Target, a GT2 family glycosyltransferase from Actinomycetes: MTVAVLVPVHGRHAHLRGVLARLPDQVRTPDLVVVAAMGDPEVAGVVAEVAAGPAWRAAMPTVVPEVLDVPVDARGLPLARARNTLAAHAIGRGADVLVLLDVDCLPSPALVASYADAVAGLRAERGDRPVVAAGPVHYLPPAPPGGYADADLAASSPHPARPVPSGTRAQADDLMLLWSLSLAVDASSWRAVGGFDEAYVGYGGEDTDWAMRLDRAGGELWWVRDAVAFHQHHPVESPPVRHVDAIVRNANVFHDRWGFFPMGGWLEAFAEAGLAELDEPVTPSGGPPRWRRRGSGGTGRRTP

Starting minibinder, 79 residues: MRKLVLNFLLRVYRFVRRLFEEKGSFDPSDEEFLEKLLKLMEKMFEKGKDIDTVIREIYRFFKEHGYDGEEFYAIFPPP

The site combines an acidic target loop around D173 and D174 with a largely nonpolar stretch from F260 to W266, which leads into a helix bearing E268, A269 and E272. Binder helix 1 faces the acidic loop and also reaches target P160 and D215. Helices 3 and 4 and the C-terminal loop gather around the stretch from target F260 to E272. All interfaces here are model-generated and all binding effects are predicted from them, so nothing is measured. Each mutant is compared with the parent, the best design so far.

For binding to the target, M1→I with R18→L is predicted to be harmful. Binder M1 only grazes target W258 and F260, and isoleucine finds no lasting contact. R18, in helix 1, lies against target P160 and hydrogen-bonds to its backbone. Leucine keeps the packing but cannot donate that bond, and binder R14 also loses its salt bridge to target D173. These polar losses are a plausible cause, though neither change is tested alone.

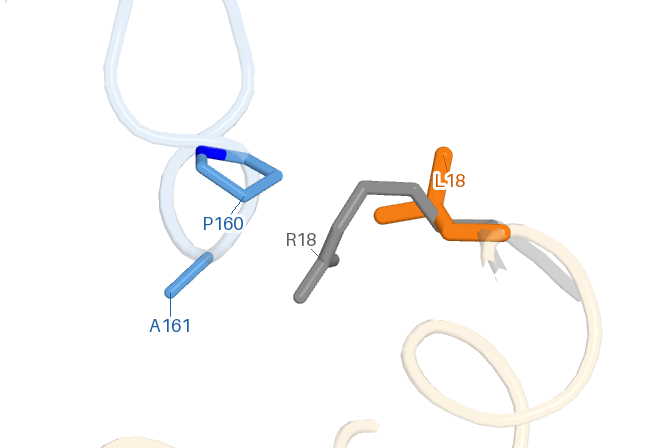
R18→L near target P160 and A161, with the old side chain gray, the new one orange and target residues blue. The close-ups each come from a single predicted structure, whose polar contacts are dashed; a bond that most other predictions lack is treated as absent in the text.

Scoring D52→T with Y59→K suggests much poorer binding. Both positions are in binder helix 3. In the parent, D52 rests against target F260 and F261 and hydrogen-bonds to the F261 backbone. Y59 spreads over target G265, E268, A269 and E272, hydrogen-bonding to E272 and the A269 backbone. Lysine might seem suited to those glutamates, but it lacks the ring's broad face. The mutant cannot be placed reliably, so its new contacts are unknown.

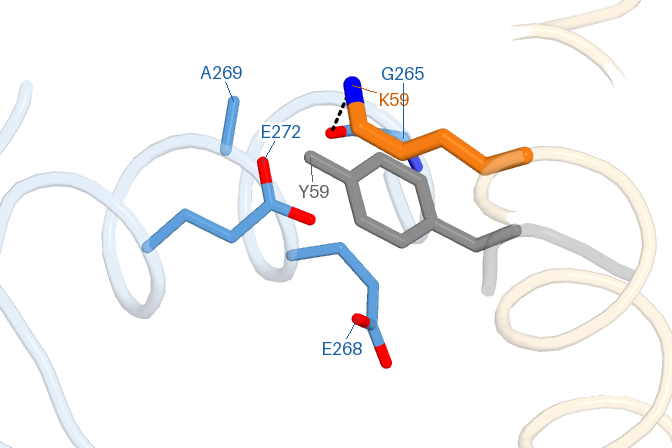
Y59→K with target G265, E268, A269 and E272.

Introduced together, R11→M and D52→Y give a predicted affinity that is severely compromised. Binder R11, in helix 1, forms a salt bridge with target D174 and leans on L177, and methionine removes its charge. Tyrosine puts a bulky ring where the short D52 meets the backbone of target F261. No dependable binding pose emerges, and either change could be responsible.

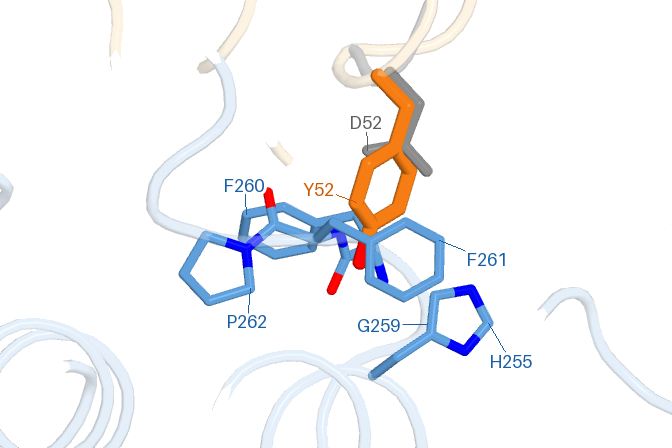
D52→Y, laid onto the parent's pose, with target H255, F260, F261 and P262.

For binding, R11→L alone is predicted to be very harmful. Leucine could in principle offer a nonpolar surface to target L177, but it cannot pair with D174, and the modelled binder no longer settles convincingly on the target. This isolates position 11 and suggests that arginine's charge, its reach or both help anchor helix 1.

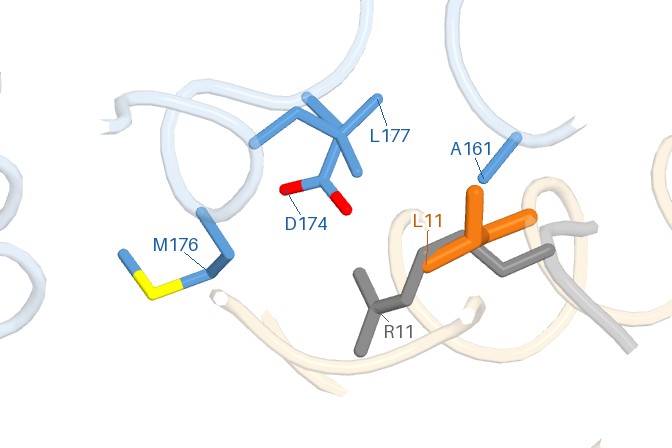
R11→L with target A161, D174, M176 and L177.

Scoring N7→L suggests essentially unchanged binding. Binder N7, a helical turn from R11, touches target D174 and hydrogen-bonds to the D173 backbone. Leucine keeps the D174 contact without the bond, while binder R11 slips off target L177. Both lost interactions appear dispensable here. The starting design remains the parent.

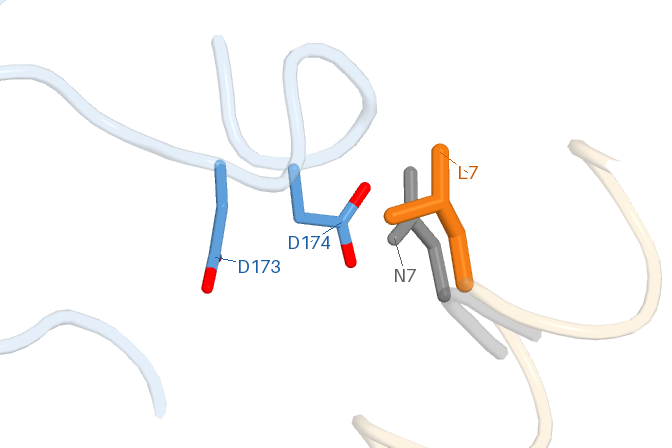
N7→L beside target D173 and D174.

Introduced into the binder, R11→H and Y73→M give a computed affinity that is badly compromised. Histidine is shorter than arginine and mostly neutral, making it an unlikely substitute in the salt bridge to target D174. Y73, in helix 4, fits against target P239, G265, W266 and A269, and methionine swaps its flat ring for a flexible chain. The mutant's placement is uncertain, and the two effects cannot be separated.

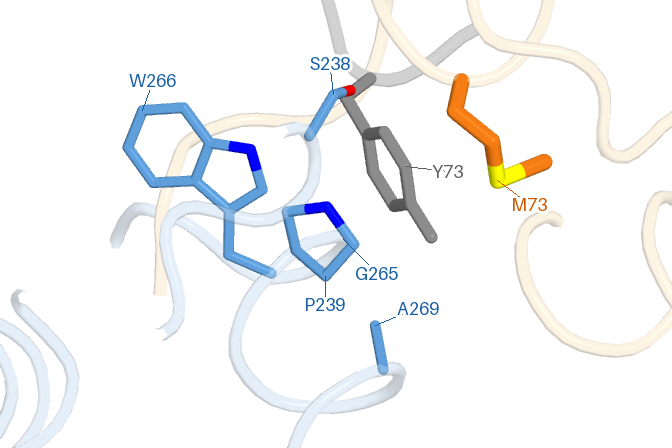
Y73→M, laid onto the parent's pose, with target P239, G265, W266 and A269.

For binding to the target, P78→G is predicted to be beneficial. In the binder's C-terminal loop, P78 only brushes target W179, T208, M263 and W266. Glycine makes a main-chain hydrogen bond with the M263 backbone. It has the amide hydrogen and the flexibility that proline lacks, which probably lets the tail lie more comfortably along the target. This mutant becomes the parent.

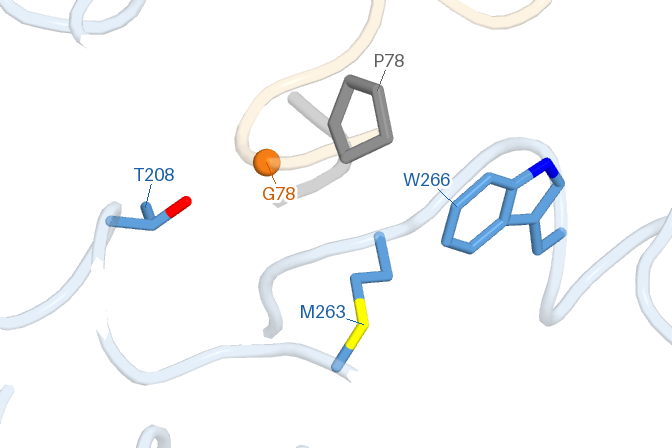
P78→G with target T208, M263 and W266.

Scoring Y59→F with Y73→V points to much poorer binding. Without the hydroxyl, binder F59 loses the hydrogen bond to target E272, and it leaves G265 and A269 while still touching E268 and E272. The small V73 reaches only target W266. Binder P77 and G78 also lose their backbone bonds to target M263. New contacts elsewhere, including binder K63 against target E272, apparently cannot offset altering both tyrosines.

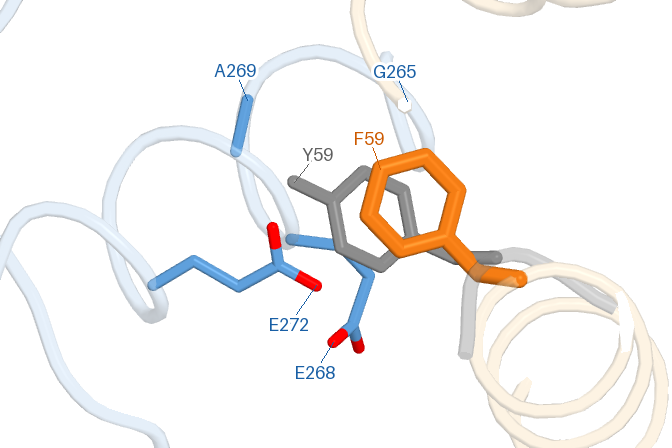
Y59→F with target G265, E268, A269 and E272.

Together, N7→L and F76→L give a modelled affinity that is greatly compromised. Binder F76, in the tail, covers target G264 and G265, whereas L76 holds no stable contact. L7 only skims the acidic loop, and binder R56 loses a salt bridge to target E280. Since N7→L is neutral on the earlier parent, suspicion falls on F76→L, although this mutant does not isolate it.

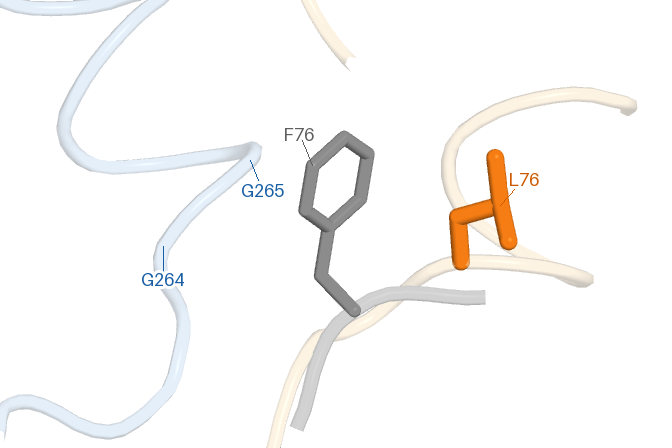
F76→L beside target G264 and G265.

For binding, E22→Q with P79→R is expected to be beneficial. Position 22, in binder helix 1, has no persistent target contact before or after. At the C-terminus, P79 touches only target W266, while arginine lies against both W179 and W266 and makes main-chain hydrogen bonds with the backbones of G265 and W266. Binder P77 gains contact with target M176, although G78 gives up its bond to M263.

Arginine's long chain and flat cationic tip suit tryptophan rings, and replacing proline frees a backbone amide. The contacts thus point to the tail, but a charge effect from E22→Q on this acidic site cannot be excluded. Both changes join G78 in the new parent.

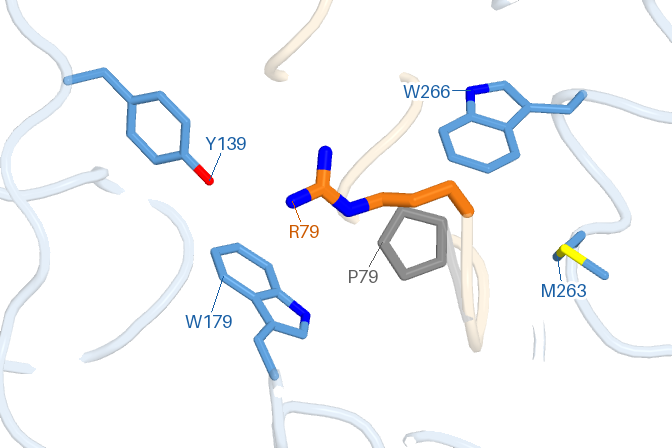
P79→R with target Y139, W179, M263 and W266.

Scoring D50→S with Y73→T suggests poorer binding. Binder loop position 50 does not engage the target steadily as either residue. Threonine at 73 retains target W266 but loses P239, G265 and A269. As with valine, a short branched side chain seems unable to span this patch, though a contribution from D50→S remains possible.

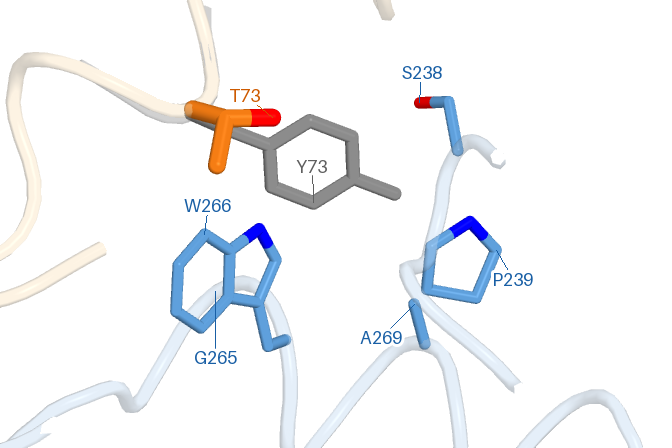
Y73→T with target P239, G265, W266 and A269.

Introduced into the parent, K3→R and Y73→T give a predicted affinity that is compromised. Binder K3, in helix 1, forms a salt bridge with target D215 that arginine does not maintain, despite having the same charge. T73 now scarcely reaches target W266. Binder M1 picks up target G259 and K63 pairs with target E272, apparently too little to compensate. Either change may contribute to the decline.

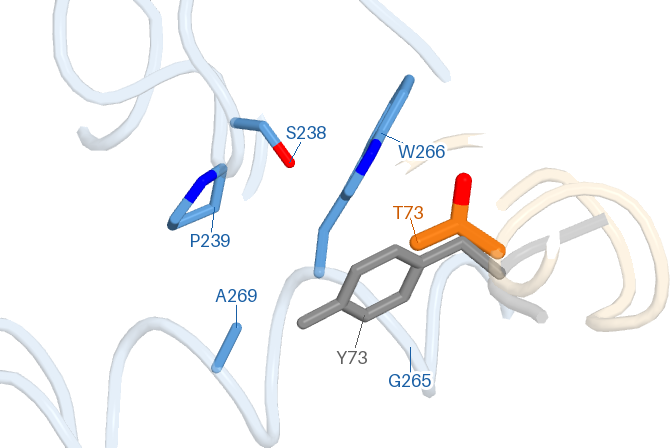
Y73→T beside target S238, P239, G265, W266 and A269.

For binding to the target, R60→K is predicted to be inconsequential. Although it neighbors Y59 in binder helix 3, neither arginine nor lysine makes a sustained target contact here, and the charge is preserved. The parent keeps R60.

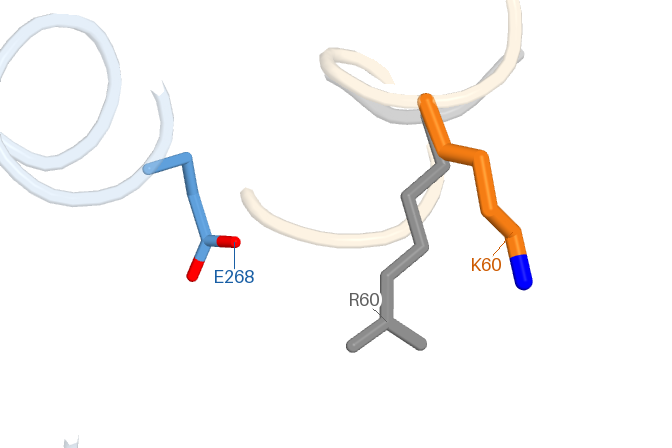
R60→K with target E268.

Scoring G69→Q with P77→D suggests weaker binding. Binder loop residue G69 has a faint contact with target S238 that glutamine lacks. P77 nestles against target M176 and bonds to M263 backbone to backbone, whereas aspartate merely touches M263. Binder R79 gains a salt bridge to target D207 but loses its bond to G265, and binder K3 parts from target D215. A carboxylate plausibly fits poorly between methionines, though the paired change leaves that unproven.

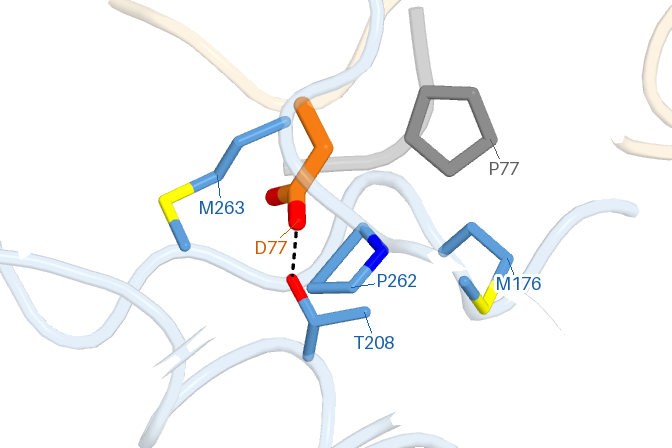
P77→D with target M176, T208, P262 and M263.

Introduced alone, Y73→N gives a computed affinity that is compromised. Asparagine keeps contact with target G265 but loses P239, W266 and A269, and binder Y59 loses its hydrogen bond to the A269 backbone. This isolates position 73 and supports the inference that a broad ring serves it better than a small polar side chain.

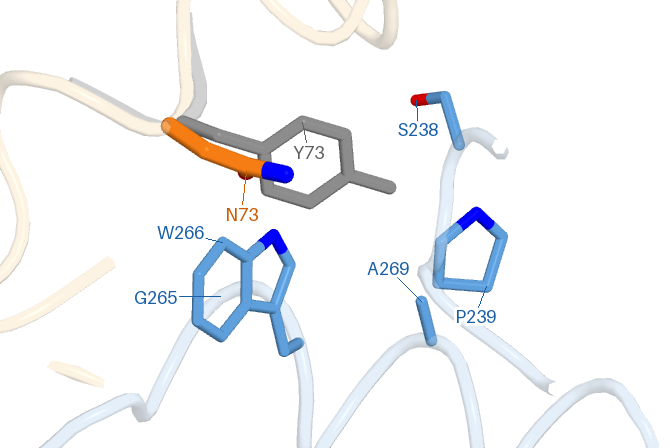
Y73→N with target P239, G265, W266 and A269.

For binding, F76→I is predicted to be harmful. Isoleucine touches target G264 and G265, where this parent's F76 touches only G265, so the local contacts do not explain the result. However, binder Y73 loses target P239 and A269, and Y59 loses its bond to the A269 backbone. The phenylalanine may help seat the surrounding interface, which would also fit the poor showing of the mutant containing F76→L.

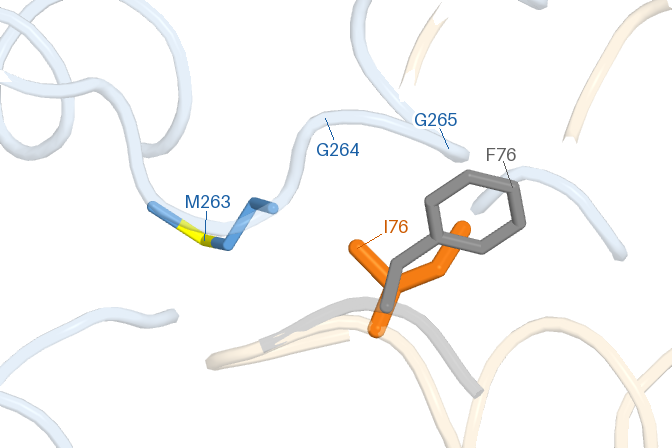
F76→I with target M263, G264 and G265.

The best design carries E22→Q, P78→G and P79→R, and is predicted to bind far better than the start, with a confidently modelled interface: MRKLVLNFLLRVYRFVRRLFEQKGSFDPSDEEFLEKLLKLMEKMFEKGKDIDTVIREIYRFFKEHGYDGEEFYAIFPGR

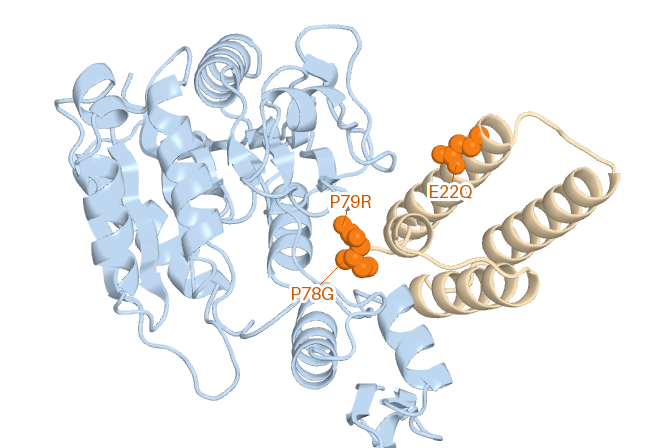
The final complex, with the target pale blue, the binder pale orange and the side chains that differ from the start as orange spheres.

The predictions favor a binder that presents positive charges to the target's acidic residues and aromatic rings to the surface around target G265. On binder helix 1, the clearest need is arginine at 11, opposite target D174. K3, R14 and R18 accompany it on less direct evidence, while position 7 tolerates leucine in the starting design. Single changes support tyrosine at 73 and phenylalanine at 76. D52 and Y59, which combine packing with hydrogen bonds, also look worth keeping, though they are altered only in double mutants.

In the binder's tail, the predictions favor proline at 77, glycine at 78 and arginine at 79, an arrangement that pairs the main chain with the target's backbone and lays the arginine against target W179 and W266. They disfavor removing the charge at 11, shrinking the ring at 73, putting branched aliphatic side chains at 76 and, more tentatively, placing an acid at 77.